Scientist: What surface does this nanobody cover on its target, a YrdC-like domain-containing protein from Porphyromonadaceae?

The target sequence is: MIIKIYPDNPNRRELERAVSALRDGKVIIYPTEVGYAYGCDALQNRSVERICELKGVDPRRKNLSIMCSDMSMAAEYCRIDNEAFRYMKDNHMQKYTFVLPAGSSLPKVFKNRKQVGIRLALHPLTRLLAESLGSPLLTGSLPLDPETPEYASDPELIEERYGLTVEMVLDGGIIPFEQTTVVDCTVSPYTILREGGSKP

The starting nanobody is: QLQLVESGGGLVQAGGSMRLSCAASGSVSGYLTGWHRQAPGKQRELVAAIDDGGASYDDSVKGRFTISRDNTKNTVYLQMNSLKVEDTAVYYCARESDPWSDHYYWGQGTQVTVSS

Predicted starting complex, target first:
């Protein structure tokens, strides 16, 4: 099922359908500032494991990232000291994943790596989803084939390929695939682990 | 672009042993690498994975299969013992593109056939 949502003026009924599915532990596909991703309530261990199963990865060994509505939400789920706070505040509008020590409130699947990737939502729909849910979203990139990158960018093609494996696809329009820049904020001085940008 | 080349597959009798190798054109140290398999008509499934912190196994192969690696040769191995007909599949090696990406580089696969 595909649900059309306009980022600047989302239909409240359709938004509540998506939030209800997330609260019920369902997996969705949703728009982000860097393309489409699998998503679930990150606080539901079974839902996180389900996304890992869909992706063919071991949740105990895979580094995981969460999408937070803002700094206040992020601070509930990771350790943010004064240096990290200032760095994230100065860079909150960048397409960054901040690697930070995982907090005790996260499910067991996050604790095997002791670190978590933090993204601060830049897409208005993504921010509203996390705010309305009251929990961070797990973010898991769709499979990227360099020969068919549109299957991570175009919600109609995404629904065609992946729609039977998820509860819904939220249509936020065509969003070109990009990678975030990944910054290790667990050790000073901070270092870039991966440069972001467009790579089909 | 990282290249992964699997070798060591073939025909083996049930109860036998086989060792698969995955040679990488770049580093395996610092990355998660796994062996996956796909039987005819089935979805691809993770069999075993290894990184700097150790190894993990699917329950169906635990105690029979061992994943290991040689970081100086950029090679990952799968030792398969006590093979069963149900282990028949194409075996693929995959390494994550980077530790924070959900994308993988995949090999072309090697056929393992276990006869009764």

Colleague: It covers a basic loop carrying target R61 and K62, the nearby R113 and R194, a hydrophobic strand surface around V99, V116 and V182, and loop residues L144 and F177. The binder's CDR2 faces the basic loop, while CDR3 spreads across most of the site. Numbering is sequential along each chain, without an antibody scheme. Every structure and effect on binding here comes from computation rather than experiment.

Scientist: Taking that design as the parent, what does W100Y in CDR3 do?

Colleague: It is predicted to be damaging. The tryptophan lies against target N63, V99, Q115, V116, G117 and V182. The variant cannot be placed reliably, but tyrosine's smaller, more polar ring plausibly covers this patch less well.

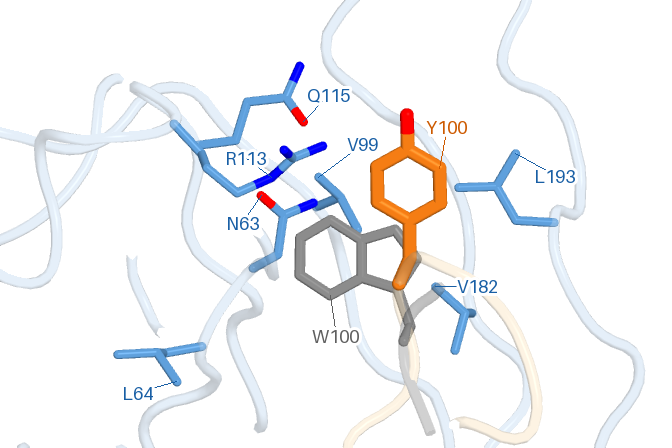
W100Y, with the old side chain gray, the new one orange and target residues blue, including N63, V99 and V182. Only one of the repeated predictions is pictured each time, with dashes for its possible hydrogen bonds; a bond that most other predictions lack is treated as absent in the text.

Scientist: And S101T, next door?

Colleague: That variant comes out behind in the prediction. Binder S101 hydrogen-bonds through its backbone to target K62. Threonine's branching might strain that backbone arrangement, though there is no dependable model of its contacts.

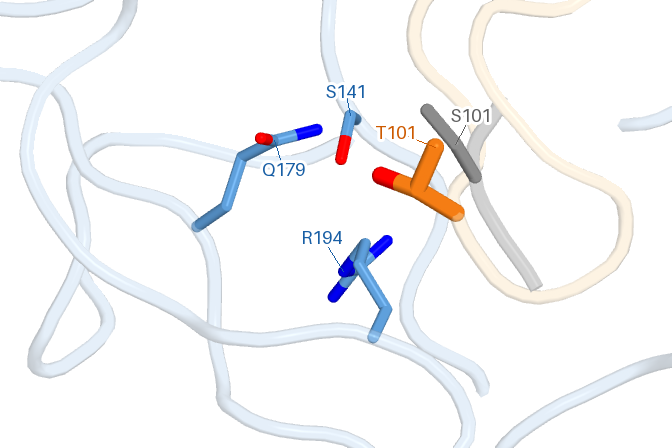
S101T beside target S141, Q179 and R194.

Scientist: How does E96D in CDR3 fare?

Colleague: It too is predicted to be damaging. Binder E96 forms a salt bridge with target K62. Aspartate keeps the charge but is a carbon shorter, so it may lack the reach; where it sits is uncertain.

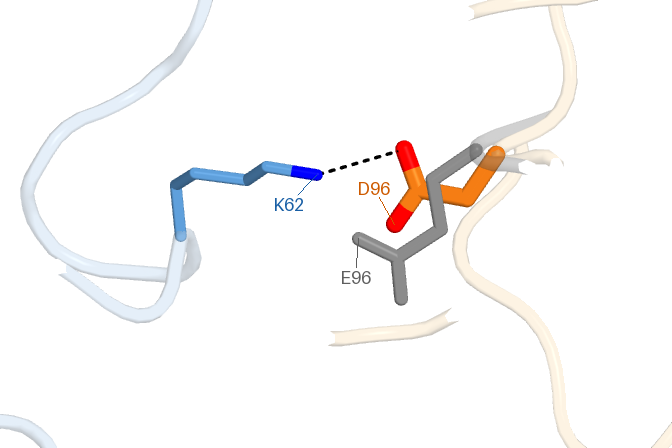
E96D with target K62.

Scientist: What about W100K together with S101L?

Colleague: The pair comes out far behind in the prediction, with no trustworthy binding geometry. Lysine puts a charge where tryptophan covers the target's valines, and leucine adds bulk where the binder's backbone meets target K62. Either could contribute.

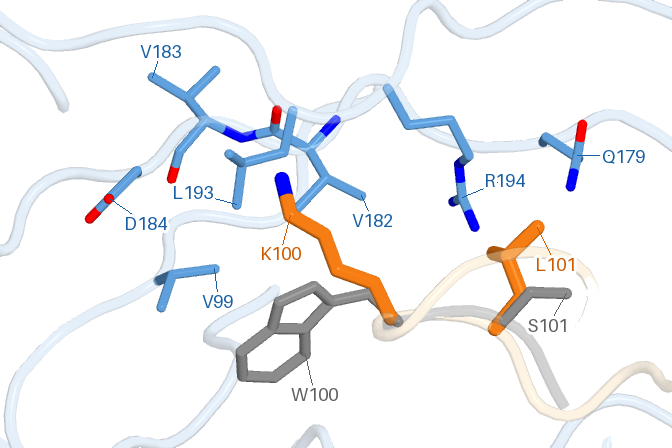
W100K and S101L laid onto the parent's pose, near target V99, Q179, V182 and R194.

Scientist: What happens with Y57F in CDR2?

Colleague: The change is predicted to be tolerated, with no real gain, so the parent stays. The tyrosine only grazes target R60, and phenylalanine makes no lasting contact, which suggests the hydroxyl does little for the interface.

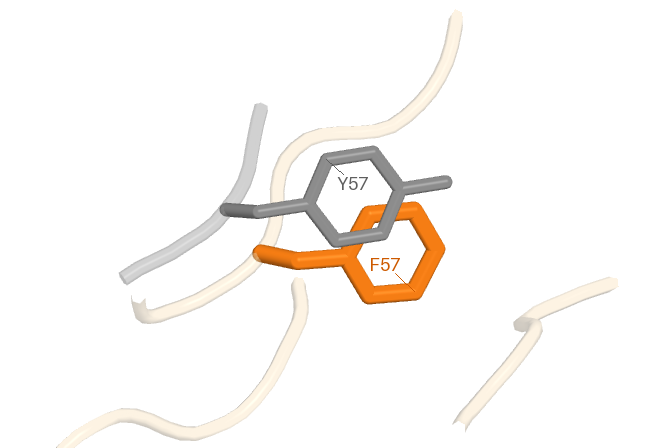
Y57F, with no target residue close enough to be drawn.

Scientist: And L32N in CDR1 with G54R in CDR2?

Colleague: Together they are predicted to be damaging. Both parent residues engage target R61, the leucine by packing and the glycine by a backbone hydrogen bond. The new contacts are unresolved, but asparagine offers less hydrophobic surface, and arginine brings positive charge toward an already basic patch.

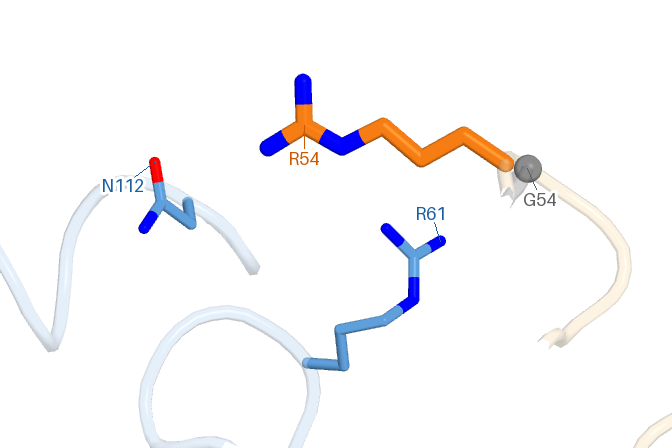
G54R laid onto the parent's pose, with target R61 and N112.

Scientist: Back in CDR3, what does D102S do?

Colleague: In the prediction it falls behind the parent. The aspartate nestles against target K55, G140 and S141 and hydrogen-bonds to the S141 backbone. Serine, shorter and neutral, may do this less well, although the variant's placement is too uncertain to tell.

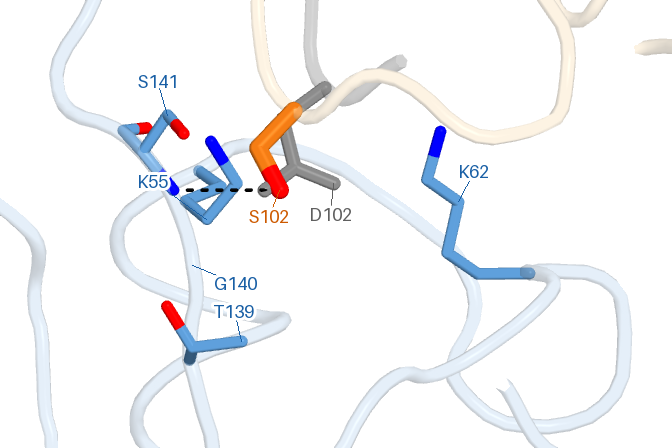
D102S among target K55, K62, G140 and S141.

Scientist: Suppose E96D is combined with H103M?

Colleague: That is also predicted to be damaging, and yields no reliable pose. Methionine replaces a CDR3 ring that rests on target L144 and F177. Since shortening the partner of target K62 is already unfavorable alone, methionine's own effect is unknown.

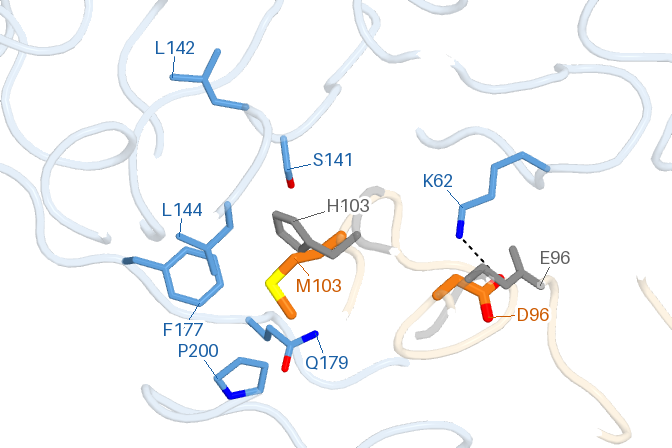
H103M and E96D with target residues including K62, L144 and F177.

Scientist: What about G53D in CDR2?

Colleague: It is predicted to be advantageous, and this variant becomes the parent. Glycine only brushes target R61, whereas aspartate forms a salt bridge with target R113. Binder S56 also gains a hydrogen bond to target R61. The added negative charge appears to suit these arginines.

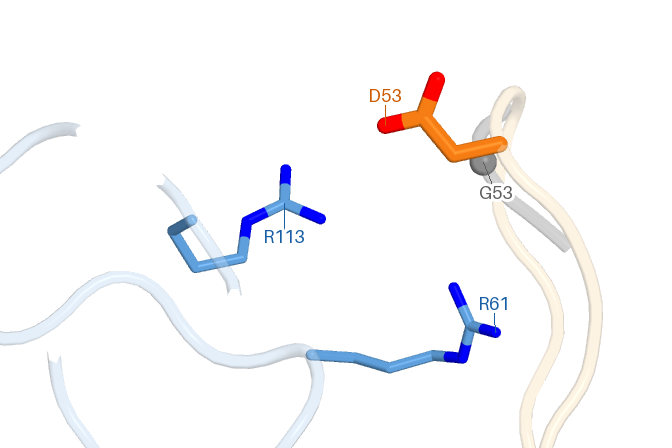
G53D beside target R61 and R113.

Scientist: On that parent, how do P99H and S101D fare?

Colleague: They are predicted to be severely damaging. In CDR3, the backbones of P99 and S101 hydrogen-bond to target N63 and K62, respectively. Losing proline's rigidity or adding a charge might disturb this turn, but no convincing pose is available to distinguish the two.

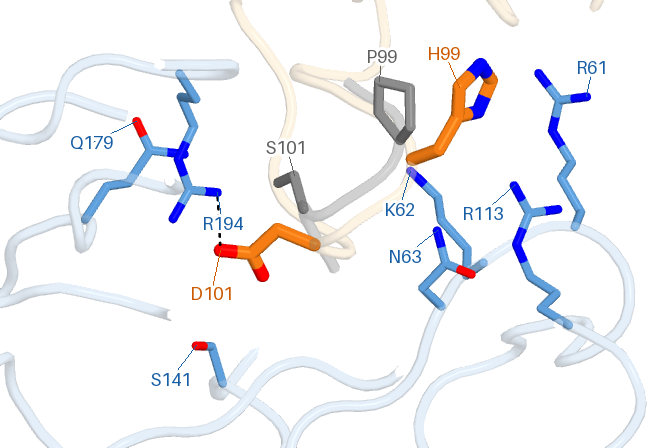
S101D and P99H near target K62, N63, Q179 and R194.

Scientist: And S97E with Y104F, both in CDR3?

Colleague: This variant comes out far ahead in the prediction, and both changes pass into the parent. The serine has no stable target contact, while glutamate just reaches target Q179. Phenylalanine sits against target V57 as tyrosine does. Between them, binder H103 gains a hydrogen bond to the backbone of target L142 and packing against P143. The changed residues' own contacts hardly explain so large a gain; perhaps the loop seats better. Neither change can be credited alone.

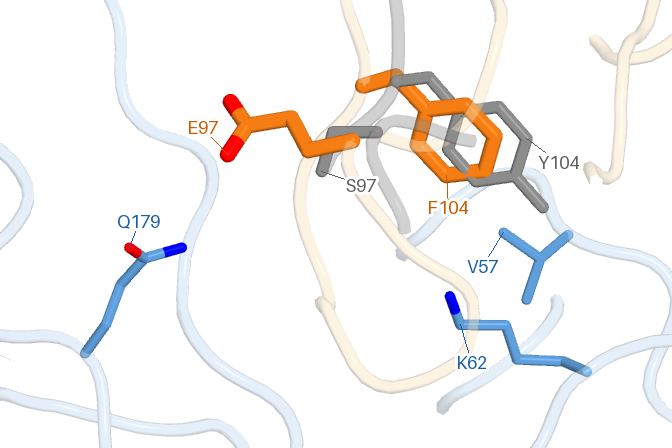
Y104F and S97E with target V57, K62 and Q179.

Scientist: What does S56Y in CDR2 do?

Colleague: The prediction puts it far behind the new parent. Serine hydrogen-bonds to target D58 and R61 and also lies against R61, whereas tyrosine merely leans on D58. Binder L46, in the framework, loses its contact with target D58, and binder A55 loses its backbone hydrogen bond to target R61. The ring is probably too bulky for this polar network.

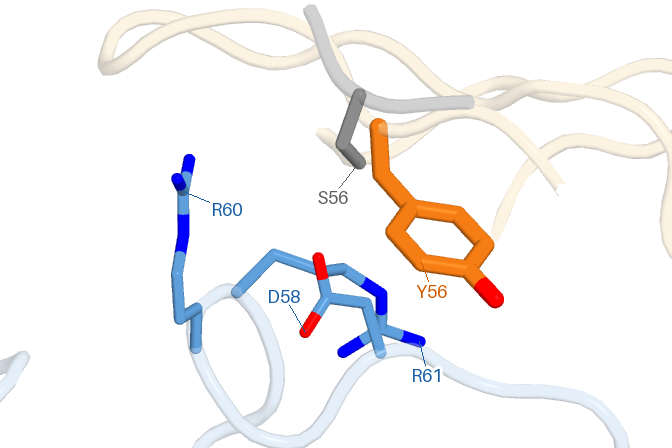
S56Y beside target D58, R60 and R61.

Scientist: How about A55T in CDR2 with H103Y in CDR3?

Colleague: The pair is predicted to be tolerated, about level with the parent, and is not carried forward. Threonine keeps the backbone hydrogen bond to target R61. Tyrosine preserves histidine's contacts with target L142, P143, L144 and F177 and adds S141 and K199. However, binder L46 loses touch with target G56, and binder G54 loses its backbone bond to target R61, so gains and losses may cancel.

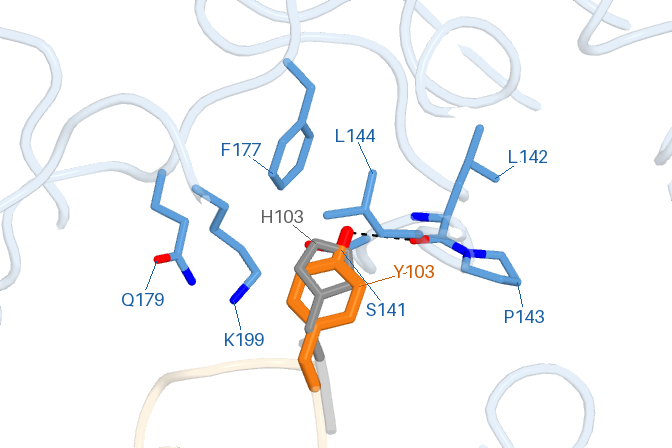
H103Y among target S141, L142, P143, L144, F177 and K199.

Scientist: What comes of V28I in CDR1 with W100F in CDR3?

Colleague: That combination is predicted to be highly damaging. Neither valine nor isoleucine at binder position 28 steadily contacts the target. Phenylalanine keeps most of tryptophan's partners but misses target Q115. Binder H103 also loses its bond to the backbone of target L142, although binder E97 gains one to target Q179. The smaller ring is the likelier cause, given W100Y, but V28I cannot be excluded.

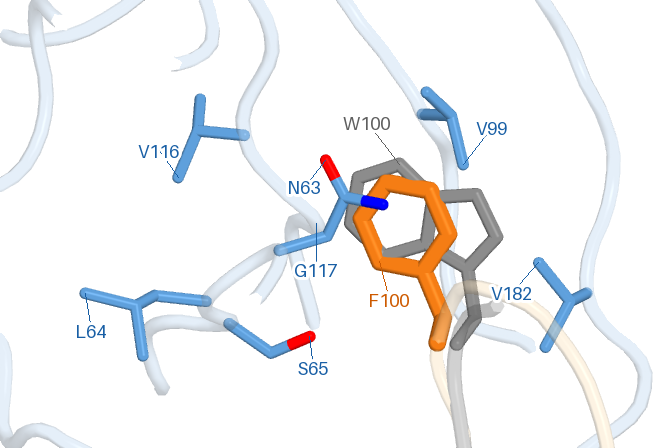
W100F against target N63, V99, V116, G117 and V182.

Scientist: And D98E in CDR3?

Colleague: It comes out far behind in the prediction. Aspartate both touches target R194 and forms a salt bridge with it; glutamate keeps the contact without the bridge. Binder A55 and S56 lose hydrogen bonds to target R61, binder L46 leaves target G56, and the binder's own K62 nears the like-charged target R60. New backbone hydrogen bonds, from binder Y57 to target R60 and binder W100 to target R194, apparently do not compensate. The extra length may shift the whole binder.

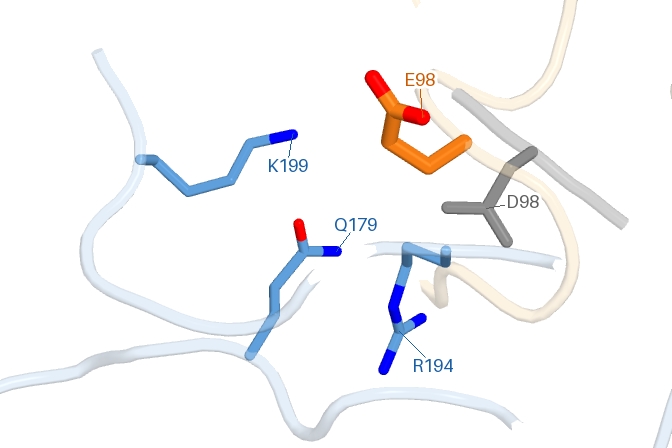
D98E with target Q179, R194 and K199.

Scientist: Which design ranks best overall?

Colleague: The one carrying G53D, S97E and Y104F. It comes out far ahead of the start in the prediction, and its interface is modelled with moderate confidence.

Its sequence is: QLQLVESGGGLVQAGGSMRLSCAASGSVSGYLTGWHRQAPGKQRELVAAIDDDGASYDDSVKGRFTISRDNTKNTVYLQMNSLKVEDTAVYYCAREEDPWSDHFYWGQGTQVTVSS

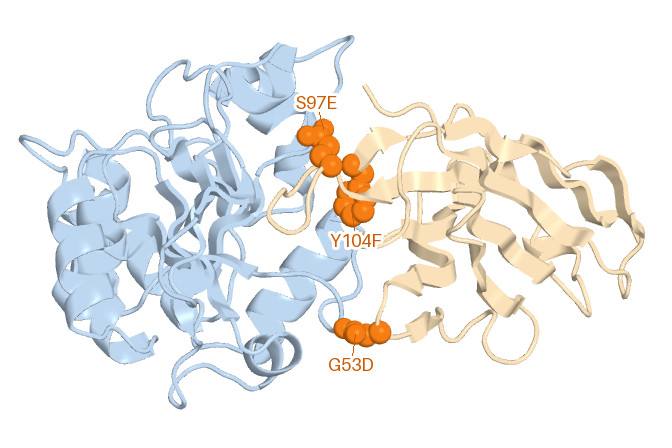
The whole final complex, with the target pale blue, the binder pale orange and side chains that differ from the start as orange spheres.

Scientist: So what does this target want from a binder?

Colleague: The predictions favor acidic side chains facing its basic ones: binder D51 against target R61 and R113, binder D53 against target R113, binder E96 against target K62, and binder D98 against target R194. Length seems to matter as well as charge, with glutamate preferred at 96 and aspartate at 98.

They also favor tryptophan at binder position 100 over the hydrophobic strands, aspartate at 102 beside target S141, and a small hydrogen-bonding serine at 56. Binder position 103 suits a ring that can hydrogen-bond, either histidine or, alongside A55T, tyrosine. Binder E97 and F104 are favored as a pair, with the phenylalanine joining framework L46 on target V57.

Binder S101 is best kept, as are L32, G54 and P99, though the evidence for those comes only from paired changes. What the predictions argue against is shrinking the ring at 100, enlarging the serines at 56 and 101, and treating aspartate and glutamate as interchangeable in a salt bridge.